# Substitutions in an antibody Fv directed at a BamD-like protein

The target was a bacterial outer membrane lipoprotein BamD-like domain-containing protein, possibly represented here by a single domain.

Target sequence: MEGYLSKKEFRAFLEMGLARVAFMNKKWADAEQIYTRVVERYPDTSAAPEALYWRAVSHYKATNDHTVLGEVAEEFKQKYQDNIWAEKASVWGH

Starting Fv: VH: EVQLVESGGGLVQPGGSLRLSCAASGFTLSSYYMHWVRQAPGKGLEWVAYIRTSFGRTSYADSVKGRFTISADTSKNTAYLQMNSLRAEDTAVYYCARLRGTSSLVRSFDYWGQGTLVTVSS VL: DIQMTQSPSSLSASVGDRVTITCRASQSIYDRVAWYQQKPGKAPKLLIYSADILQSGVPSRFSGSGSGTDFTLTISSLQPEDFATYYCQQGYGNTYTFGQGTKVEIK

Backbone model:
Amino acid sequence: MEGYLSKKEFRAFLEMGLARVAFMNKKWADAEQIYTRVVERYPDTSAAPEALYWRAVSHYKATNDHTVLGEVAEEFKQKYQDNIWAEKASVWGH
Amino acid sequence: EVQLVESGGGLVQPGGSLRLSCAASGFTLSSYYMHWVRQAPGKGLEWVAYIRTSFGRTSYADSVKGRFTISADTSKNTAYLQMNSLRAEDTAVYYCARLRGTSSLVRSFDYWGQGTLVTVSS
Amino acid sequence: DIQMTQSPSSLSASVGDRVTITCRASQSIYDRVAWYQQKPGKAPKLLIYSADILQSGVPSRFSGSGSGTDFTLTISSLQPEDFATYYCQQGYGNTYTFGQGTKVEIK
């Protein structure tokens, strides 16, 4: 299975692992930066919707700015409407 | 194609008022943070204000609070800057700028208008 | 407000030179830095956002680095069209602050 990932999908997968390690170590700003890289450099990969979700959570953890969550819920409606991460993010909207 | 076109600049006396317009095309203005950034002649860039209409959010630089009001008319896809009690130090080219993306997670300005000159002089 | 201090204020360079411009924030702003190029009579143009991500359509000779308080814009091989003024910008919290600018001139 792993041997059939595109180069972009594989690189995004590796970045997600690094971001998760940073997040688990409570390095919220570092996690946000890595997730940002996935969203902006690999937007067409399966990782991008998940990265957008955890970027928002990481930003909230780093800054206590809860308003970003509603903005991200709106972004999911425009970019990734039919994705499990859009459904998860929808609880932040409305 | 994304475009921003400012208008409404001109010469005004100290204490006067002007309203600037930023006509947007190629995107839905209400889905983005829209900003005003100004540049005095020969000087650097100074952020002025932002609006996000879909969330009812505005913010102002301290130098303009109480004097300037940012607003938008979503039916015209246009943002406005109402400038009252103008001072000589408000003399600048005023740019309309769009925040990259529809969230505030990436805080950079990806599209700018051409600017409109406001001159405050007696 | 968060102060952004650029260095140098100006520099003279030749085509082909490697140019480095730095920006220091008065407090940690994580990766909340953008870099802009501005030519006389024109609006600023976004080059780099989130400290190190190249904006689409910007030549790869431009790069950004840094996090926390210290940030760098690098032009690996200066071209004739790169003579301009460069600004860093922070977008942390509810405020946006620009550096004072760095003018890159022909030597």
């Amino acid at each position: 299975m792993e041997g059939y990932l595109s180069k972009k999908e594989f690189r995004a997968f590796l970045e997600m692992g690094l971001a998760r390690v940073a997040f688990m170590n409570k390095k919220w700003a570092d996690a946000e930066q890595i997730y940002t890289r996935v969203v902006e450099r690999y937007p067409d990969t399966s990782a991008a919707p998940e990265a957008l979700y955890w970027r928002a959570v990481s930003h909230y953890k780093a800054t206590n700015d809860h308003t970003v969550l509603g903005e991200v819920a709106e972004e999911f409606k425009q970019k990734y409407q039919d994705n499990i991460w859009a459904e998860k993010a929808s609880v932040w909207g409305h | 194609e994304v475009q921003l076109v400012e208008s409404g600049g001109g010469l005004v006396q100290p204490g006067g008022s002007l309203r600037l317009s930023c006509a947007a095309s190629g995107f839905t203005l209400s889905s983005y943070y829209m900003h005003w950034v100004r540049q005095a002649p020969g000087k650097g860039l100074e952020w002025v204000a932002y609006i996000r209409t879909s969330f009812g959010r505005t913010s102002y630089a301290d130098s303009v609070k109480g004097r300037f009001t940012i607003s938008a008319d979503t039916s015209k896809n246009t943002a406005y800057l109402q400038m009252n009690s103008l001072r000589a130090e408000d003399t600048a080219v005023y740019y309309c700028a769009r925040l990259r993306g529809t969230s505030s997670l990436v805080r950079s300005f990806d599209y700018w208008g051409q600017g409109t000159l406001v001159t405050v002089s007696s | 407000d968060i102060q952004m201090t650029q260095s140098p204020s100006s520099l003279s360079a030749s085509v082909g030179d490697r140019v480095t411009i730095t920006c220091r924030a008065s407090q940690s702003i994580y990766d909340r830095v953008a870099w802009y190029q501005q030519k006389p009579g024109k609006a600023p143009k976004l080059l780099i956002y989130s400290a190190d991500i190249l904006q689409s359509g910007v030549p790869s000779r431009f790069s950004g680095s840094g996090s926390g308080t210290d940030f760098t814009l690098t032009i690996s091989s200066l071209q004739p069209e790169d003579f301009a003024t460069y600004y860093c910008q922070q977008g942390y919290g509810n405020t946006y602050t620009f550096g004072q600018g760095t003018k890159v001139e022909i030597k």

The site was largely helical and rich in acidic residues. Initially, the heavy chain gathered around target T67, V68 and E71 and reached R55 and H59, while the light chain met the stretch from A29 to R41. Binder residues are labelled heavy or light and numbered sequentially along each chain; unlabelled residues belong to the target.

All structures and binding outcomes were computed rather than measured. Each trial modified the best design so far, the incumbent.

## Heavy S103I + light Y30Q

In this variant, predicted recognition of the target was far poorer than in the starting design, which remained the incumbent. Heavy S103 had rested against E71 and hydrogen-bonded to E75, while light Y30 contacted A29. The variant could not be placed reliably, leaving its contacts unknown.

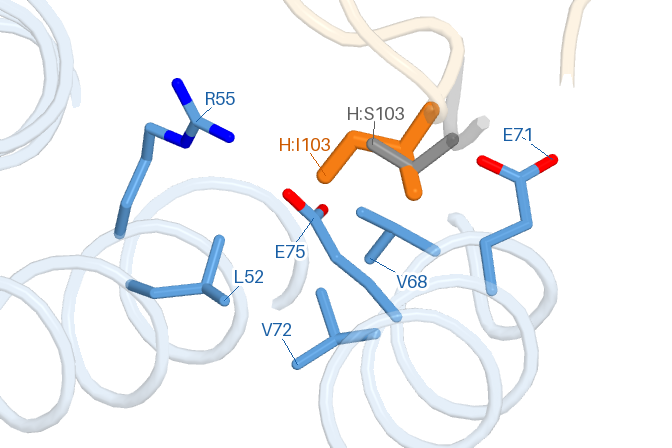
Heavy S103I near target R55, E71 and E75, with the old side chain gray, the new one orange and target residues blue. Throughout, dashed lines are the polar contacts of just the one model drawn; the text follows the consensus of the predictions, so the two can differ.

## Light Y30F + R32Y

This pair seemed to leave predicted affinity about intact and was not adopted. Light F30 preserved the A29 contact. Light Y32 replaced a salt bridge to E32 with a hydrogen bond and still bonded to H59, suggesting that a positive charge was dispensable here.

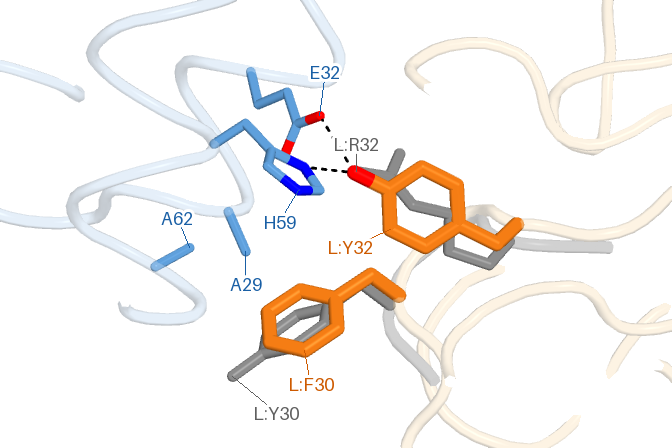
Light Y30F + R32Y with target A29, E32 and H59.

## Heavy M34I + S104K

This variant was predicted to bind better and became the incumbent. In CDR-H3, heavy K104 kept the serine's backbone hydrogen bond to E71 and reached further, forming a salt bridge with D65 and a hydrogen bond to T67. Lysine plausibly suited this acidic surface, although heavy position 34, which made no stable contact, may have contributed indirectly.

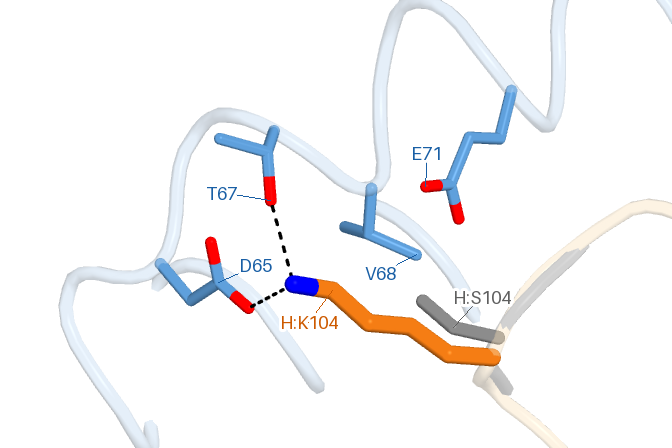
Heavy S104K with target D65, T67 and E71.

## Heavy L105Y + light D52A

Predicted recognition was far poorer than in the incumbent, which was retained. Heavy L105 had nestled against R55, H59 and V68; the bulkier tyrosine exchanged V68 for E32. Light A52 forfeited the aspartate's salt bridges to R37 and R41. Either nonpolar fit or charge pairing could account for the decline.

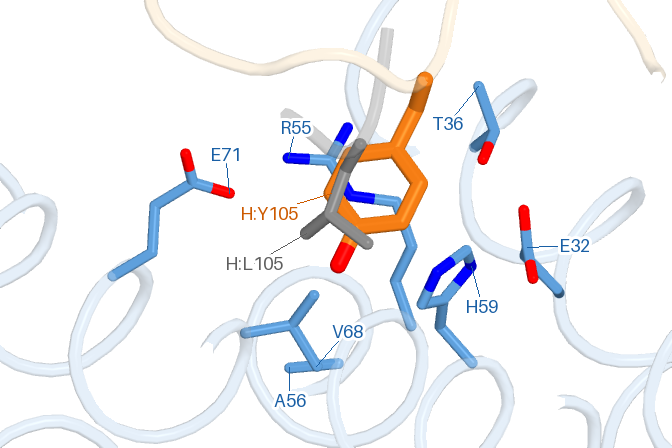
Heavy L105Y with target E32, R55, H59 and V68.

## Light R32Q + Q55Y

These substitutions seemed to enhance predicted affinity and were carried forward. Light Q32 gave up the E32 salt bridge and only grazed Q33, T36 and E40, while light position 55 remained without steady contact. The benefit may have arisen elsewhere: heavy S31 gained a hydrogen bond to E74, heavy Y32 one to Q78, and heavy R57 a salt bridge to D65, although some other contacts lapsed.

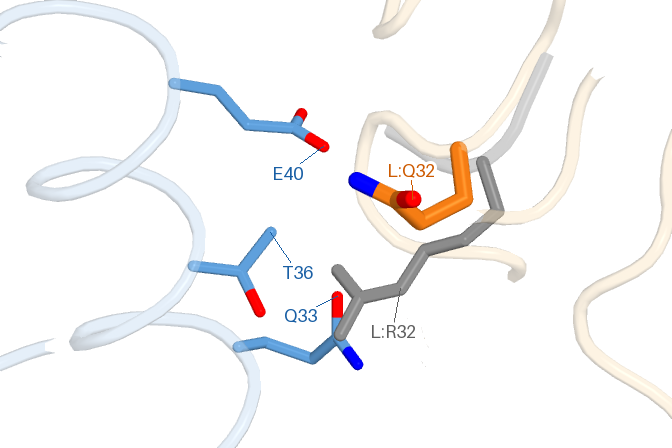
Light R32Q with target Q33, T36 and E40, the old binder superposed on the new pose.

## Heavy R57G + L105S

This variant was expected to be far less able to bind and was rejected. Glycine removed the bonds from heavy R57 to D65 and T67. Heavy S105 hydrogen-bonded to E32 and still touched R55 but lost H59 and V68, probably being too small and polar to replace leucine.

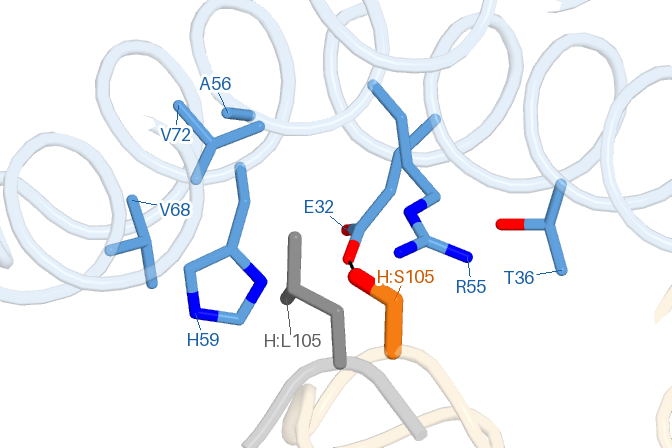
Heavy L105S with target E32, R55, H59 and V68.

## Light I53Y + Y92F

Predicted recognition was poorer than in the incumbent, so neither substitution was kept. Light Y53 lay against R41 as well as E40, but neighbouring light S50 lost its hydrogen bond to E40, perhaps through crowding. Light F92 lacked the tyrosine's faint contacts with A29 and Q33.

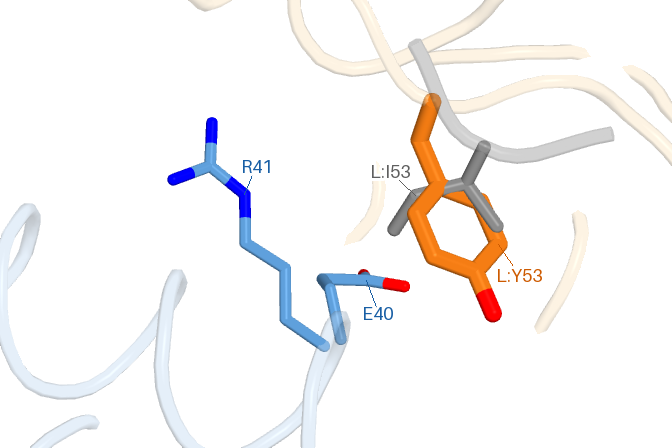
Light I53Y with target E40 and R41.

## Heavy T102Y + light S50R

This pair seemed to diminish predicted affinity sharply and was discarded. Heavy T102 had hydrogen-bonded to the backbone of E71 and E75; tyrosine instead leaned on E75 and Q78. Light R50 lost the serine's hydrogen bond to E40 and, despite its complementary charge, simply lay against T36 and E40.

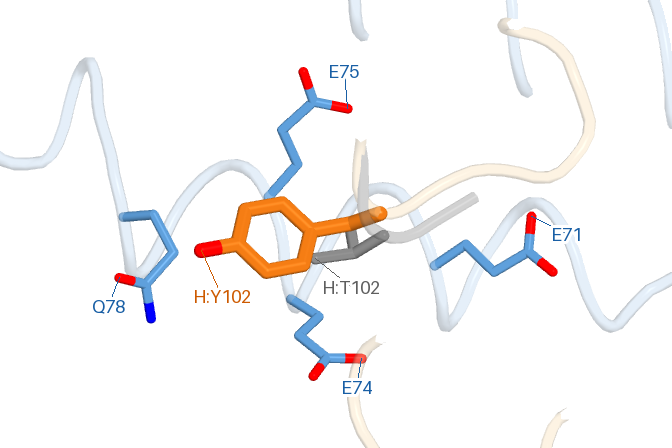
Heavy T102Y with target E71, E74, E75 and Q78.

## Heavy R57I + light Y30R

The variant was predicted to be less able to bind, and the incumbent stood. Light R30 formed a salt bridge with D30 and a hydrogen bond to Q33. Heavy I57 still touched T67 but could supply neither the hydrogen bond to it nor the D65 salt bridge, losses that may have outweighed those gains.

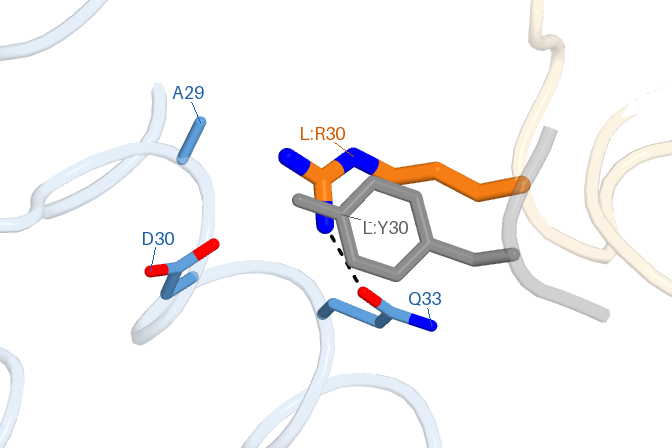
Light Y30R with target A29, D30 and Q33.

## Heavy K104S + light Q32Y

Predicted recognition was poorer than in the incumbent, which was kept. The restored heavy S104 added a hydrogen bond to E71, and light Y32 settled against T36. However, hydrogen bonds from heavy S31, Y32 and R57 disappeared. The result was consistent with a preference for heavy K104, without isolating it.

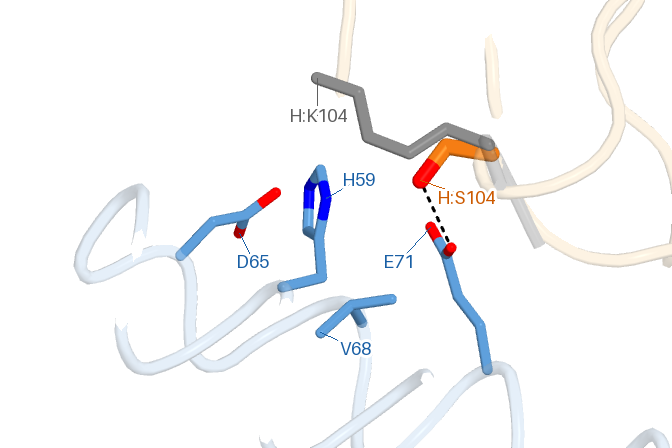
Heavy K104S with target D65, V68 and E71.

## Heavy S103Y + L105Q

These substitutions seemed to diminish predicted affinity greatly and were dropped. They enlarged a small residue resting on E71 and put a polar amide in place of the leucine against R55, H59 and V68. No dependable pose emerged, so the cause remained uncertain.

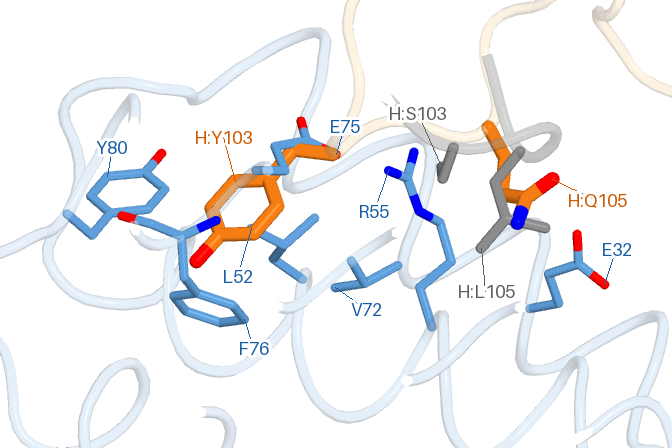
Heavy S103Y + L105Q near target E32, R55 and E75, the variant superposed on the earlier design's pose.

## Heavy T102L + light Y92H

This variant was expected to bind less well and was not adopted. Heavy L102 lay along E74, E75 and Q78 without the threonine's hydrogen bonds, and heavy Y32 lost its bond to Q78. Light H92, like phenylalanine earlier, made no lasting contact. The two effects could not be separated.

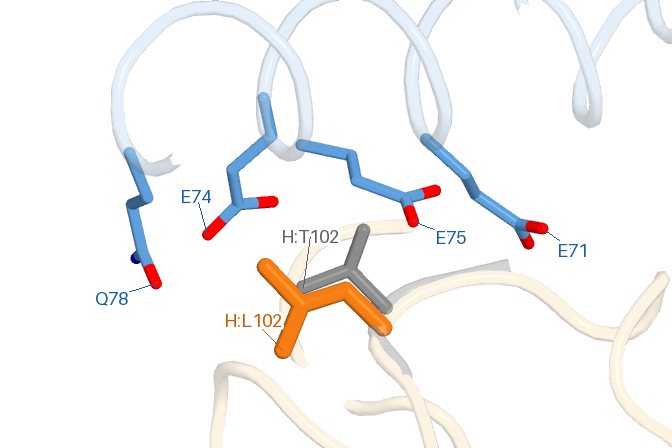
Heavy T102L with target E71, E74, E75 and Q78.

## Heavy R52Y + T102H

Predicted recognition was about equal to that of the incumbent, which stayed. Heavy Y52 traded a salt bridge with E74 for contact with E71. Heavy H102 covered E74, E75 and Q78 and made a backbone hydrogen bond to E75. The added packing may have offset several lost polar contacts.

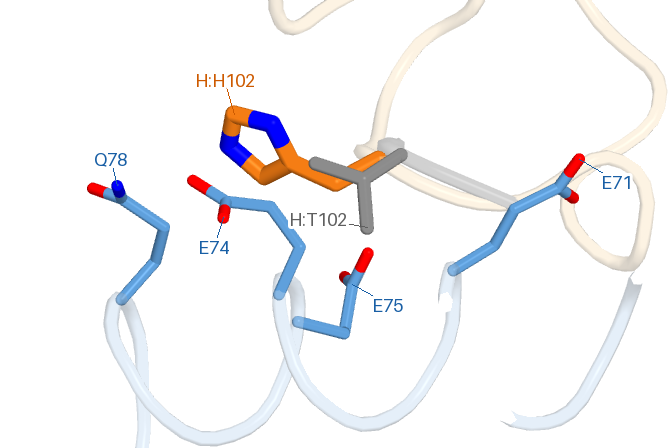
Heavy T102H with target E71, E74, E75 and Q78.

## Light Q32N + I53V

This pair seemed to enhance predicted affinity and produced a new incumbent. Both side chains became shorter. Light N32 turned glancing contacts into a hydrogen bond to Q33, light V53 touched R41 as well as E40, and light S50 gained packing against E40. Compact residues may have let these loops seat more closely.

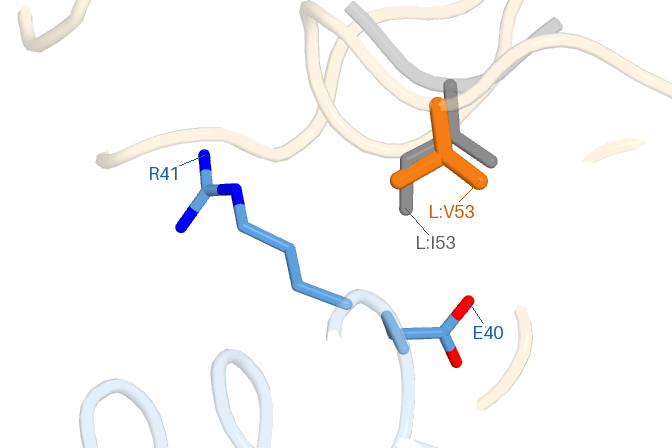
Light I53V with target E40 and R41.

## Heavy R100N + T102H

The variant was predicted to be far less able to bind and was rejected. Heavy N100, shorter and uncharged, lost the arginine's salt bridge to E40. Heavy H102 made the same contacts as when it had been tolerated, pointing to the missing arginine as the likelier cause.

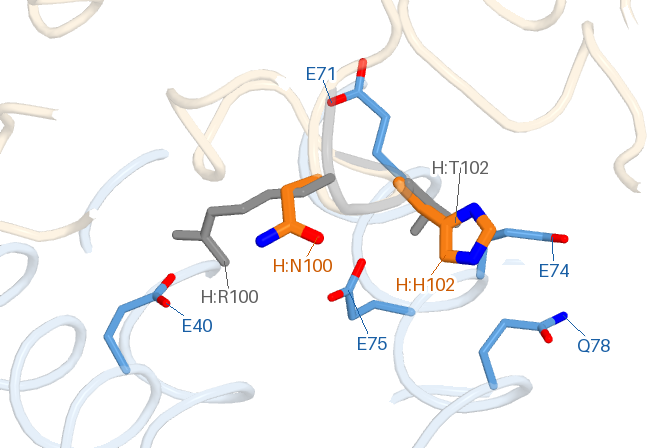
Heavy R100N + T102H with target E40, E74, E75 and Q78.

## Heavy T58I + T102P

Predicted recognition roughly matched that of the incumbent, which was retained. Heavy position 58 made no steady contact with either side chain. Heavy P102 lay against E74, E75 and Q78 without hydrogen bonding, suggesting that the threonine's bonds were not essential.

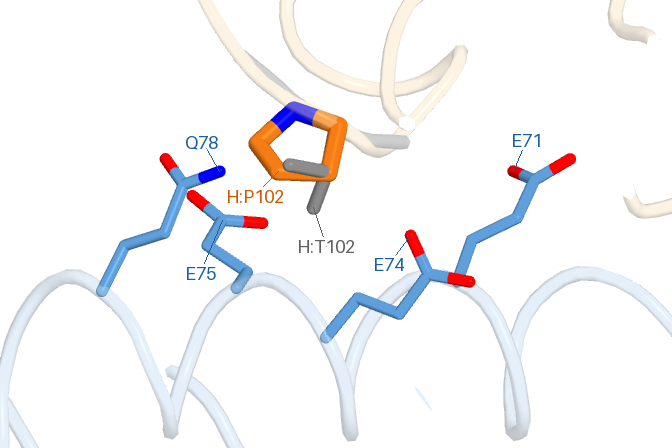
Heavy T102P with target E71, E74, E75 and Q78.

## Heavy S31T + Y33D

These CDR-H1 substitutions seemed to diminish predicted affinity severely and were discarded. Heavy S31 and Y33 had touched and hydrogen-bonded to E74 and E71, respectively. The variant's placement was unreliable, but an aspartate facing these glutamates would plausibly be repelled.

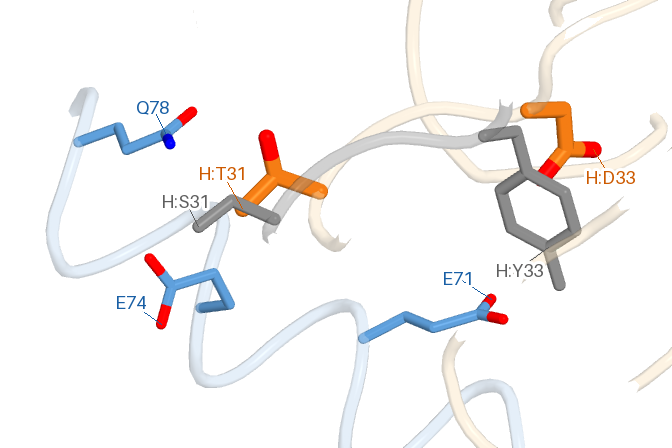
Heavy S31T + Y33D with target E71, E74 and Q78.

## The resulting design

The best design carried heavy M34I + S104K and light R32N + I53V + Q55Y. It was predicted to bind far better than the starting Fv, with a confidently modelled interface.

Final Fv: VH: EVQLVESGGGLVQPGGSLRLSCAASGFTLSSYYIHWVRQAPGKGLEWVAYIRTSFGRTSYADSVKGRFTISADTSKNTAYLQMNSLRAEDTAVYYCARLRGTSKLVRSFDYWGQGTLVTVSS VL: DIQMTQSPSSLSASVGDRVTITCRASQSIYDNVAWYQQKPGKAPKLLIYSADVLYSGVPSRFSGSGSGTDFTLTISSLQPEDFATYYCQQGYGNTYTFGQGTKVEIK

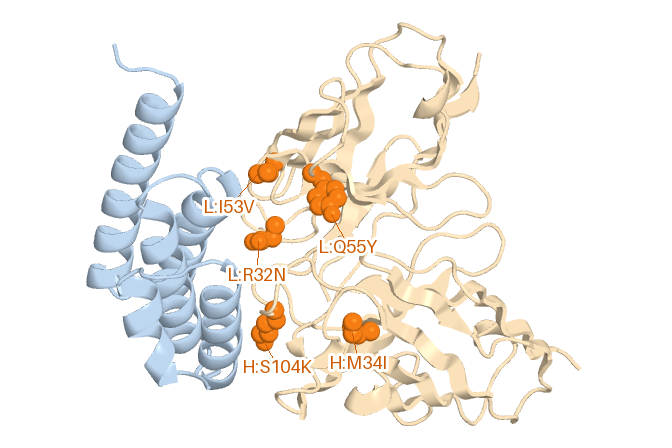
The final complex, with the target pale blue, the binder pale orange and side chains that differ from the start as orange spheres.

## What the predictions favored

Because substitutions were paired, individual preferences remained inferences. The predictions favored long, basic side chains facing the target's acids: heavy R57 at D65 and E71, heavy K104 at D65, and heavy R100 at E40. Heavy L105 supplied a medium-sized nonpolar contact with R55, H59 and V68, while heavy S31, Y32 and Y33 hydrogen-bonded to E74, Q78 and E71. On the light chain, the favored arrangement was compact, with light N32 at Q33 and light S50 and V53 at E40, alongside acidic light D52 at R41.

Heavy position 102 tolerated histidine or proline without net gain. The predictions argued against enlarging heavy S103, replacing heavy L105 with aromatic or polar residues, removing heavy R57 or R100, adding bulk at light positions 50 and 53, or placing an acid opposite E71.